# A nanobody against a bacterial DUF309 domain-containing protein

A helical tryptophan stood out in the site that this nanobody covered on its target, a bacterial DUF309 domain-containing protein. Charged helical residues surrounded it, and the site continued across short strands to a proline-bearing loop.

Target sequence: MKKRTKTEVKIRNILSDILLTSIKASMSYSILHSLKVLCERILCTGKVDVRDIQECIDWKSVSRDSCFLSLFCVSPEGMVELREEFKGYGSYICSRVKSYWGFLSKELSADKGFLVDELKKGILLFNSGFYFECHEFLEDLWKRSEGREKEFLKGLIHACVAFYHLEYENYEGALGYLNRSYNNLKGFIPVFWGIDVKDFTRGLLNCVEVLRGSYVKERLVIPKLKVIS

Starting nanobody: QVQLAESGGGLVQAGGSLRLSCAASGRNFDILVMGWFRQAPGKERDFVAGIIVKDGIKYYADSVKGRFTITRDNYKNTLYLQMDSLKPEDTAVYYCKGIAVDLVTGKLELVWGQGTLVTVSS

This is the structural model for those sequences.
């Protein structure tokens, strides 16, 4: 089991807010792009002169952004740097921000048929491997849902949590949540909300079998959420 | 544009005190950081103290810690430097520096005041 530091958890929470804010409100991507540029420049030397990045950054938006203010500061000498608390985590932050930019610019682009349906945004987050972020996104949707939709979303949320635990090699935690997800979803087989539930739940059961200590040549395969048109 | 004007410099005996002021004026800007720098004769301009406007975090050069206090009046956009227990080594021209966002262009501006002379006699 890989252990997360308290600082890594704090960074994760700040960064997930950037992604979720960007996709929920259909906002301009300029803040996330600016953060990507900052991270790339700071990665080498720990700081960058604001004059060297002036044309790459929308400072009006960035200077007021809560995620920027949480992670970075502008020093009296005119340098942008990570706040002292987060120094040493530059590579982690940069990697996450670049992944989020790739997701927004290539998978969820407003210019390339941006998804309007909130469920489809959750599906895309899951299929892109953003399990922590997906679980937060779906919880927000779950709170506003009722009836069968609420139970279905709970099943998806449990799958997100399972695969998040798997990323940290918490196999016992992952197994527990996979079983909860299956139990929530089995009543929605074969299709619910346009999603192939039969295929997904089969994938969940295959993961359960692998994690119960069966020796299998193949790596564990995380199922995708498939939309039936 | 933002403009900075320092005041409060003068001659003081060692062990004495002075209070410097820096007034920020202009339209359509947000100040991110303000600070004081000083330049002694024949020396480079050195950092003295700074404040991050949003959260109030303060920075001090080691040579002035415990003797100098930086504060800011949010309503007047005025930066202050209280200098206590002054030493002859503190003799310099003191400059106010601001880093501001121009709200019309979206660009950062680095702005300096004209400076105010502080002389500490022994």
């Amino acid at each position: 089991m890989k252990k997360r530091t308290k600082t890594e958890v704090k960074i994760r929470n700040i960064l997930s807010d950037i992604l979720l804010t960007s996709i929920k409100a259909s906002m301009s991507y300029s803040i996330l792009h600016s953060l990507k540029v900052l991270c790339e420049r700071i990665l080498c030397t720990g700081k960058v002169d604001v004059r060297d990045i002036q044309e790459c950054i929308d400072w009006k938006s960035v200077s007021r952004d809560s995620c920027f203010l949480s992670l970075f500061c502008v020093s009296p000498e005119g340098m942008v740097e990570l706040r002292e608390e987060f120094k040493g985590y530059g590579s982690y932050i940069c990697s996450r921000v670049k992944s989020y930019w790739g997701f927004l610019s290539k998978e969820l682009s407003a210019d390339k048929g941006f998804l309007v349906d909130e469920l489809k945004k959750g599906i895309l987050l899951f299929n892109s491997g953003f399990y922590f972020e997906c679980h937060e996104f779906l919880e927000d949707l779950w709170k506003r849902s009722e009836g069968r939709e609420k139970e279905f979303l709970k099943g998806l949320i449990h799958a997100c949590v399972a695969f998040y635990h798997l990323e940290y090699e918490n196999y016992e935690g992952a197994l527990g949540y996979l079983n909860r997800s299956y139990n929530n979803l089995k009543g929605f087989i074969p299709v619910f909300w346009g999603i192939d539930v039969k295929d997904f739940t089969r994938g969940l059961l295959n993961c359960v079998e692998v994690l119960r200590g069966s020796y299998v040549k193949e790596r564990l395969v995380i199922p995708k959420l498939k939309v039936i048109s | 544009q933002v403009q900075l004007a320092e005041s409060g410099g003068g001659l003081v005996q060692a062990g004495g005190s002075l209070r410097l002021s820096c007034a920020a004026s202009g339209r359509n800007f947000d100040i991110l950081v303000m600070g004081w720098f000083r330049q002694a004769p024949g020396k480079e301009r050195d950092f003295v103290a700074g404040i991050i406007v949003k959260d109030g975090i303060k920075y001090y050069a080691d040579s002035v810690k415990g003797r100098f206090t930086i504060t800011r009046d949010n309503y007047k956009n005025t930066l202050y430097l209280q200098m206590d227990s002054l030493k002859p080594e503190d003799t310099a021209v003191y400059y106010c520096k601001g880093i501001a966002v121009d709200l019309v262009t979206g660009k950062l501006e680095l702005v300096w005041g004209q400076g105010t002379l502080v002389t500490v006699s022994s």

All structures here were computed, and each effect on binding came from calculation, with no experiment behind it. Residues are numbered sequentially along each chain, not by an antibody scheme.

In the starting model, the binder's CDR3 lay along the target's V50, R51, Q54, W59 and K60. CDR1 met target S63 and R64, while CDR2 reached L69 and R83. Residues from all three loops and the framework gathered around target V74, S75 and P76. Each round made one or more substitutions in the template, meaning the best design up to that point, and was judged against it.

## Round 1: D55N

With D55N, predicted binding deteriorated sharply relative to the template. The binder's D55, in CDR2, had formed a salt bridge with target R83. Asparagine has nearly the same shape and can still form hydrogen bonds, but it has no charge. The variant could not be placed reliably on the target, which suggested that the negative charge helped anchor CDR2. The template kept D55.

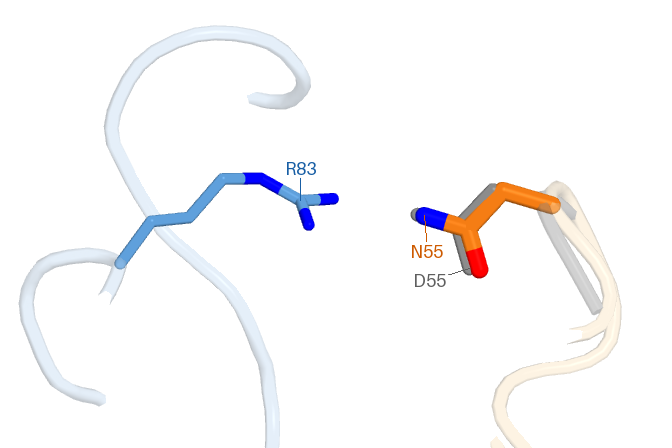
D55N beside target R83, overlaid on the template's pose, with the old side chain in gray, the new one in orange and the target in blue. Dashes in these pictures mark polar contacts in a single prediction; the description keeps to bonds found in a majority of the models.

## Round 2: D30L

Following D30L, the nanobody was predicted to bind much more weakly. In CDR1, D30 had paired with the positive charge of target R64, close to S63. Leucine can neither form a salt bridge nor hydrogen-bond through its side chain, and the model settled on no trustworthy binding mode. A purely hydrophobic group probably suited this polar end of the helix poorly. The substitution was dropped.

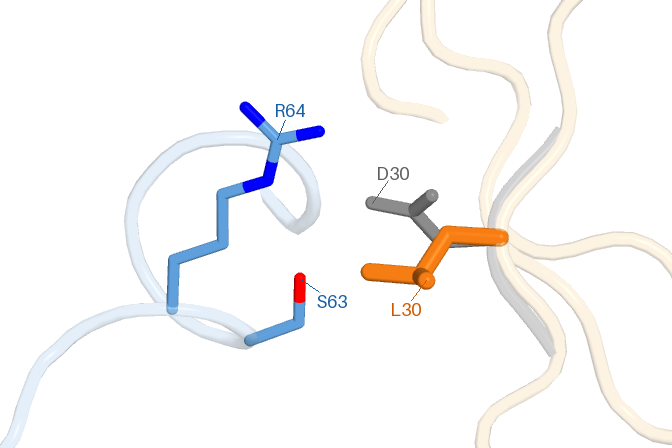
D30L near target S63 and R64, overlaid on the template's pose.

## Round 3: K54Y

Swapping in K54Y gave a stronger predicted binder. This CDR2 position rested against target L69 both before and after the change. A tyrosine ring offers a leucine a broader, more rigid surface than a lysine chain does, and the swap also removed a positive charge from the vicinity of target R83. Either effect could have helped. The gain came even though binder V33 lost contact with target V74 and binder V101 with target K60. This variant became the template.

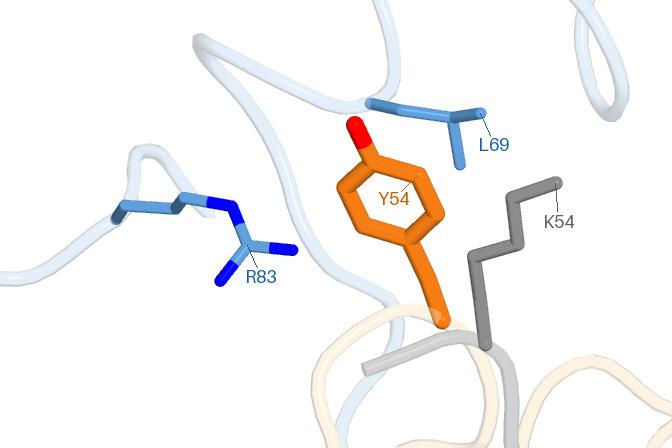
K54Y with target L69 and R83.

## Round 4: I52D

For I52D, computed binding fell relative to the template. The CDR2 isoleucine had only grazed target V74 and R83, whereas the aspartate formed a salt bridge with R83. In CDR3, V101 also gained contact with target S63, and L103 with target R64.

These added contacts did not account for the decline. One possibility was that stripping water from a carboxylate cost more than the ion pair returned in this version of the binder. The template kept I52.

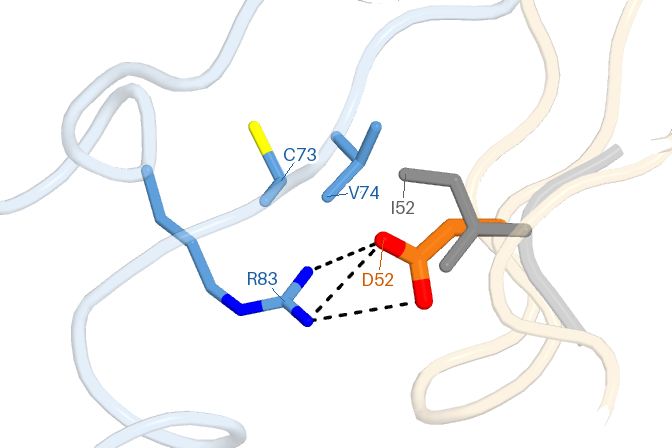
I52D with target C73, V74 and R83.

## Round 5: D30N, Y54T and K107D

Following D30N, Y54T and K107D together, the nanobody was expected to bind far more weakly. In the template, D30 had paired with target R64, Y54 had leaned on target L69, and K107 in CDR3 had lain against target Q54 while forming a salt bridge with E55. The variant yielded no dependable pose.

The substitutions neutralized the first position, shrank the second and reversed the charge of the third. An aspartate facing target E55 would plausibly be repelled, but the loss could not be assigned to any one change. None was carried forward from this round.

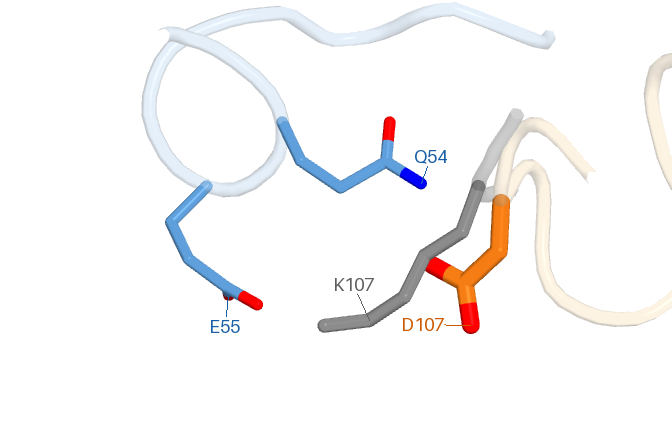
K107D near target Q54 and E55, overlaid on the template's pose.

## Round 6: Y59V

Swapping in Y59V left an about equally good binder in the prediction. The binder's Y59, in CDR2, had lain against target P76, a common pairing of an aromatic ring with proline. The shorter valine made no lasting contact with the target, while framework F37 picked up a contact with target E77. The tyrosine thus appeared dispensable, perhaps because other binder residues also surrounded the proline. With nothing gained, the template kept Y59.

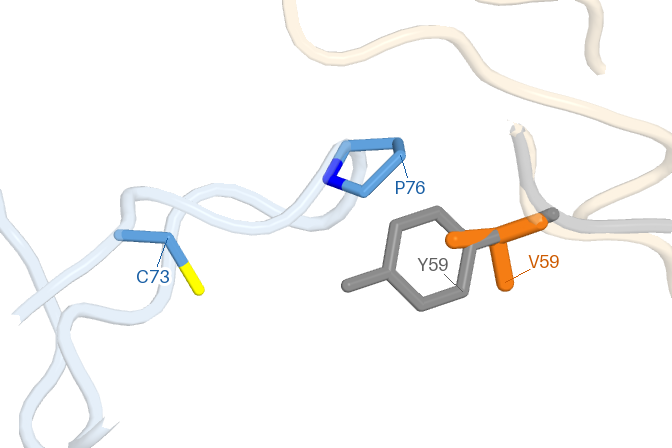
Y59V with target C73 and P76.

## Round 7: D30N, I52D and K107R

With D30N, I52D and K107R combined, predicted binding improved on the template. In CDR1, N30 exchanged the salt bridge with target R64 for hydrogen bonds to target S63, including its backbone. In CDR2, D52 joined D55 in pairing with target R83. In CDR3, R107 preserved the lysine's packing against target Q54 and its salt bridge with E55. Binder V33 also regained target V74, and binder V101 reached target S63.

I52D alone had been unfavorable, and D30N had been part of the unfavorable set in round 5. The benefit could have come from one substitution or from their interplay, and the comparison could not tell which. All three entered the template.

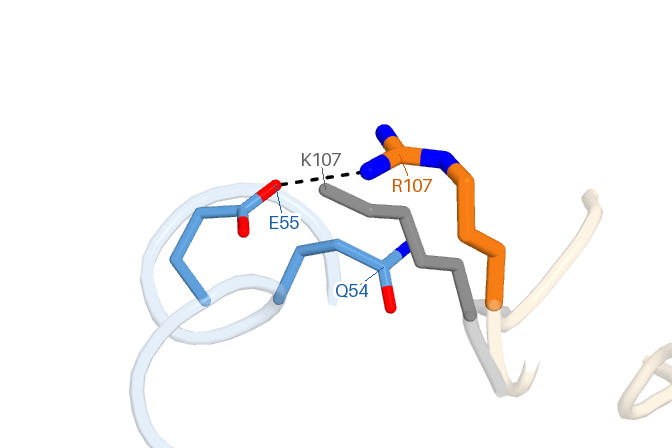
K107R with target Q54 and E55.

## Round 8: L103V

Following L103V, the modelled binding was weaker. This CDR3 residue hydrogen-bonded to target K60 through its own backbone, and valine kept that bond, so the contacts offered no explanation. Valine is shorter and branches closer to the main chain, which may have altered the loop's preferred shape or its coverage of the helix. L103 stayed.

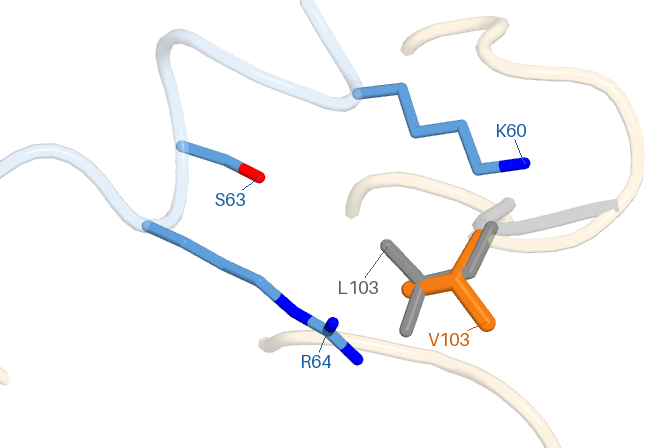
L103V with target K60, S63 and R64.

## Round 9: I57T

Swapping in I57T produced a stronger binder by prediction. Neither isoleucine nor threonine at this CDR2 position touched the target consistently, leaving the gain unexplained by contacts. Threonine keeps the branched shape while being smaller and more polar, so an indirect effect on the loop that carried D52, Y54 and D55 was conceivable. T57 was added to the template.

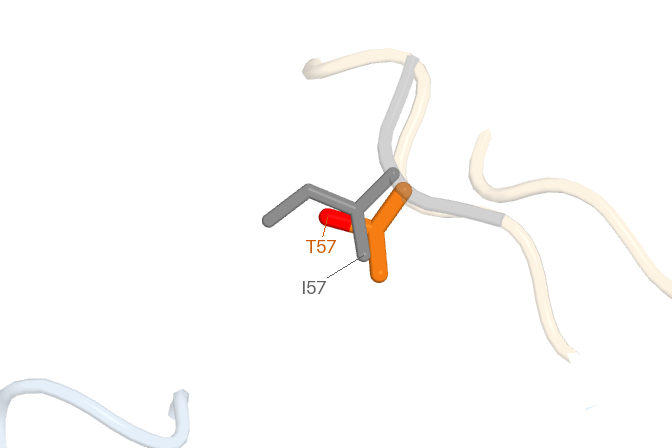
I57T, with no target residue near enough to be drawn.

## Round 10: D55E, Y59L and I99F

For D55E, Y59L and I99F together, computed binding deteriorated. The binder's E55 kept the salt bridge with target R83 and also packed against it, but the longer side chain brought its charge close to target E85. Binder L59 lost the tyrosine's contact with target P76. In CDR3, F99 retained the isoleucine's contact with target V74 and spread onto E77 and G78.

Elsewhere, binder L32 gained target W59 and binder Y54 gained target S66, while N30 lost its hydrogen bond to the backbone of target S63. Repulsion near E85 or a shift caused by the bulky phenylalanine might have outweighed the extra packing. Y59L seemed a less likely cause, since valine had been tolerated there, but no substitution was isolated. The template was unchanged.

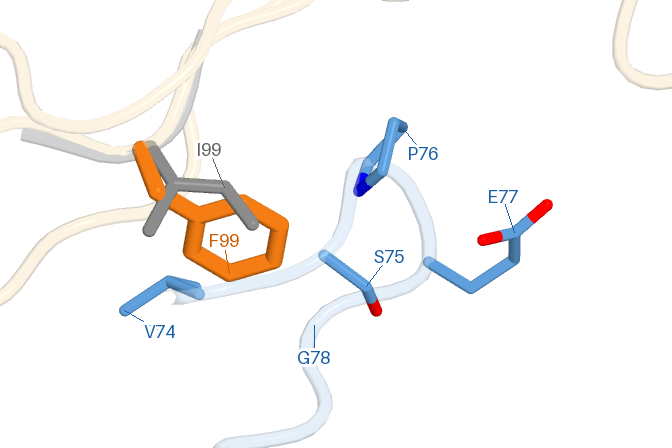
I99F with target V74, S75, P76, E77 and G78.

## Round 11: V101S

Following V101S, the nanobody was predicted to bind much more weakly. V101, in CDR3, had nestled against target W59 and S63, and with serine in its place no credible pose emerged. Serine is smaller and polar, a poor substitute for valine's methyl groups beside an indole ring. This small hydrophobic contact was probably important for seating CDR3, and V101 was retained.

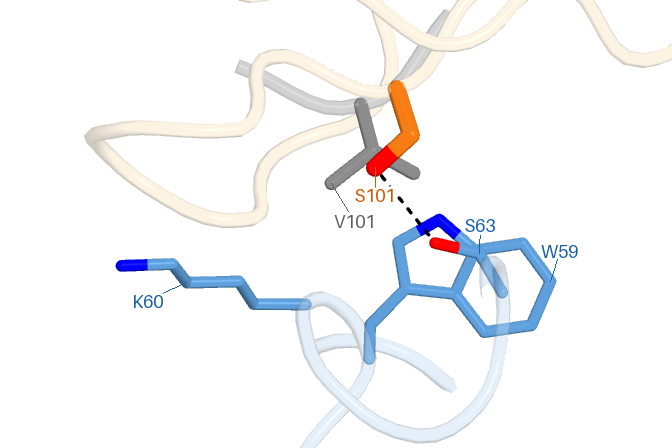
V101S with target W59, K60 and S63.

## Round 12: D52F

Swapping in D52F left a far weaker predicted binder. Phenylalanine packed against target C73 and R83 but gave up the aspartate's salt bridge with R83. Lost charge alone was an incomplete explanation, because uncharged isoleucine had outperformed aspartate here in round 4. The large ring may also have crowded the space, or the template may have come to depend on the ion pair after round 7. D52 stayed.

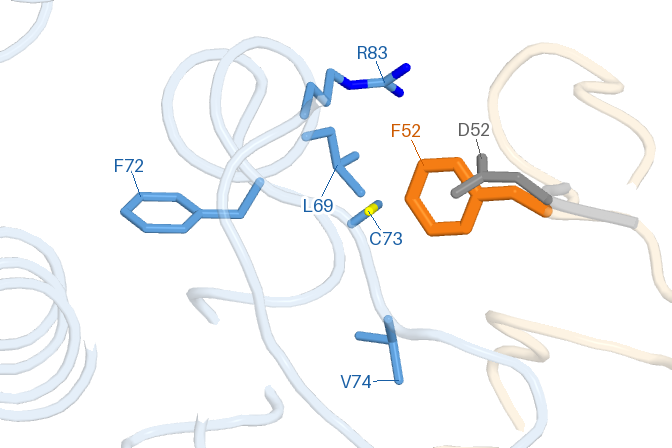
D52F with target L69, F72, C73, V74 and R83.

## Round 13: N28D

With N28D, predicted binding remained essentially unchanged. This CDR1 position made no persistent contact with the target as either asparagine or aspartate. The added charge apparently had no partner to attract or repel, in contrast to position 55, where the same two residues had behaved very differently. The template kept N28.

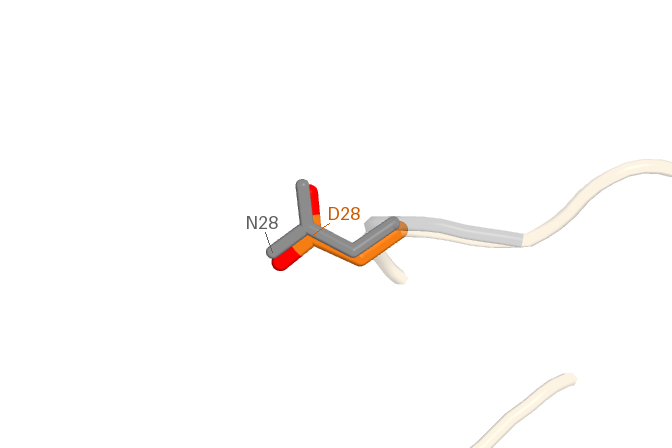
N28D, with no target residue near enough to be drawn.

## Round 14: G106A

Following G106A, the nanobody was expected to bind about as strongly as before. In the template, this CDR3 glycine only brushed target Q54, W59 and K60, whereas alanine packed against K60. The loop seemed able to accommodate a methyl group, but the new contact brought no clear benefit. G106 was retained.

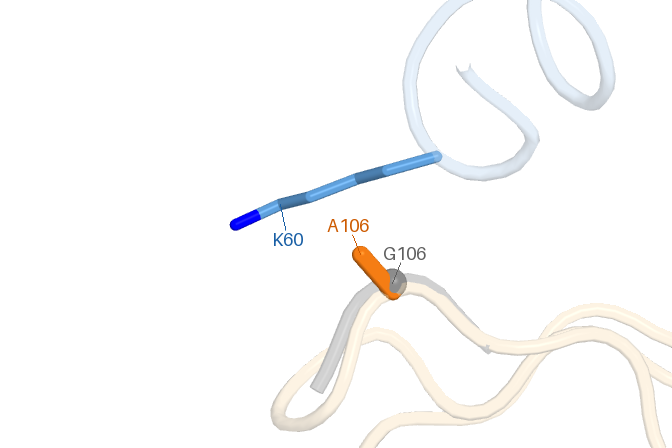
G106A with target K60.

## Round 15: N30H

Swapping in N30H gave a weaker binder in the prediction. Histidine kept the hydrogen bond to the backbone of target S63 and packed against S63 and R64, but it lost the asparagine's other hydrogen bonding to that serine. The compact amide probably matched the local geometry better than the larger ring. The template kept N30.

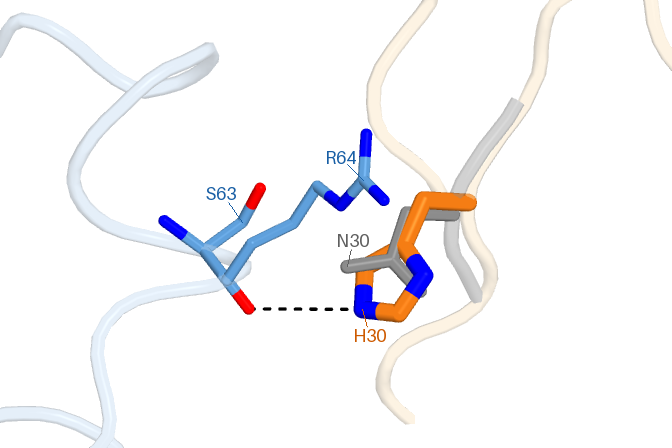
N30H with target S63 and R64.

## The resulting design

The best design overall was the template from round 9, which carried D30N, I52D, K54Y, I57T and K107R. It was predicted to bind far better than the starting nanobody, although its modelled interface was only moderately certain.

Final nanobody: QVQLAESGGGLVQAGGSLRLSCAASGRNFNILVMGWFRQAPGKERDFVAGIDVYDGTKYYADSVKGRFTITRDNYKNTLYLQMDSLKPEDTAVYYCKGIAVDLVTGRLELVWGQGTLVTVSS

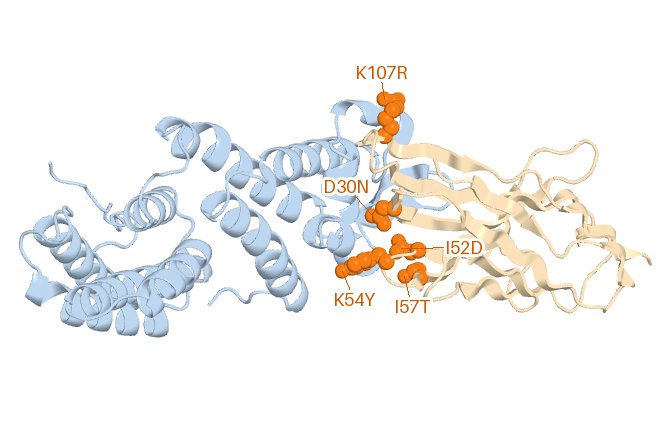
The whole final complex, with the target in pale blue, the binder in pale orange and the side chains that differ from the start as orange spheres.

## What the target wanted from a binder

The predictions favored negative charge facing target R83, supplied by binder D55 and, in the later templates, D52. Aspartate at 52 was unfavorable when introduced alone and was adopted only alongside N30 and R107. Near target S63 and R64, binder position 30 did best with a small polar side chain. Position 107 was positively charged in every template, opposite target E55, although it was never varied alone.

Hydrophobic packing carried much of the remaining modelled interface. The predictions favored valine at binder 101 against target W59, tyrosine at 54 against target L69, and leucine over valine at 103. They also preferred threonine at 57, away from direct contact. Binder V33, F37, F47 and I99 covered the stretch from target V74 to P76, K97 hydrogen-bonded to the P76 backbone, and L108 lay against target V50 and W59. None of these was tested individually.

The largest predicted losses from single substitutions argued against neutralizing binder D55, placing leucine at 30 or phenylalanine at 52, and replacing V101 with serine. Binder positions 28, 59 and 106 tolerated the single changes tried. Added contacts were an unreliable guide to predicted binding, since several variants touched the target in new places and fared no better or worse than the template.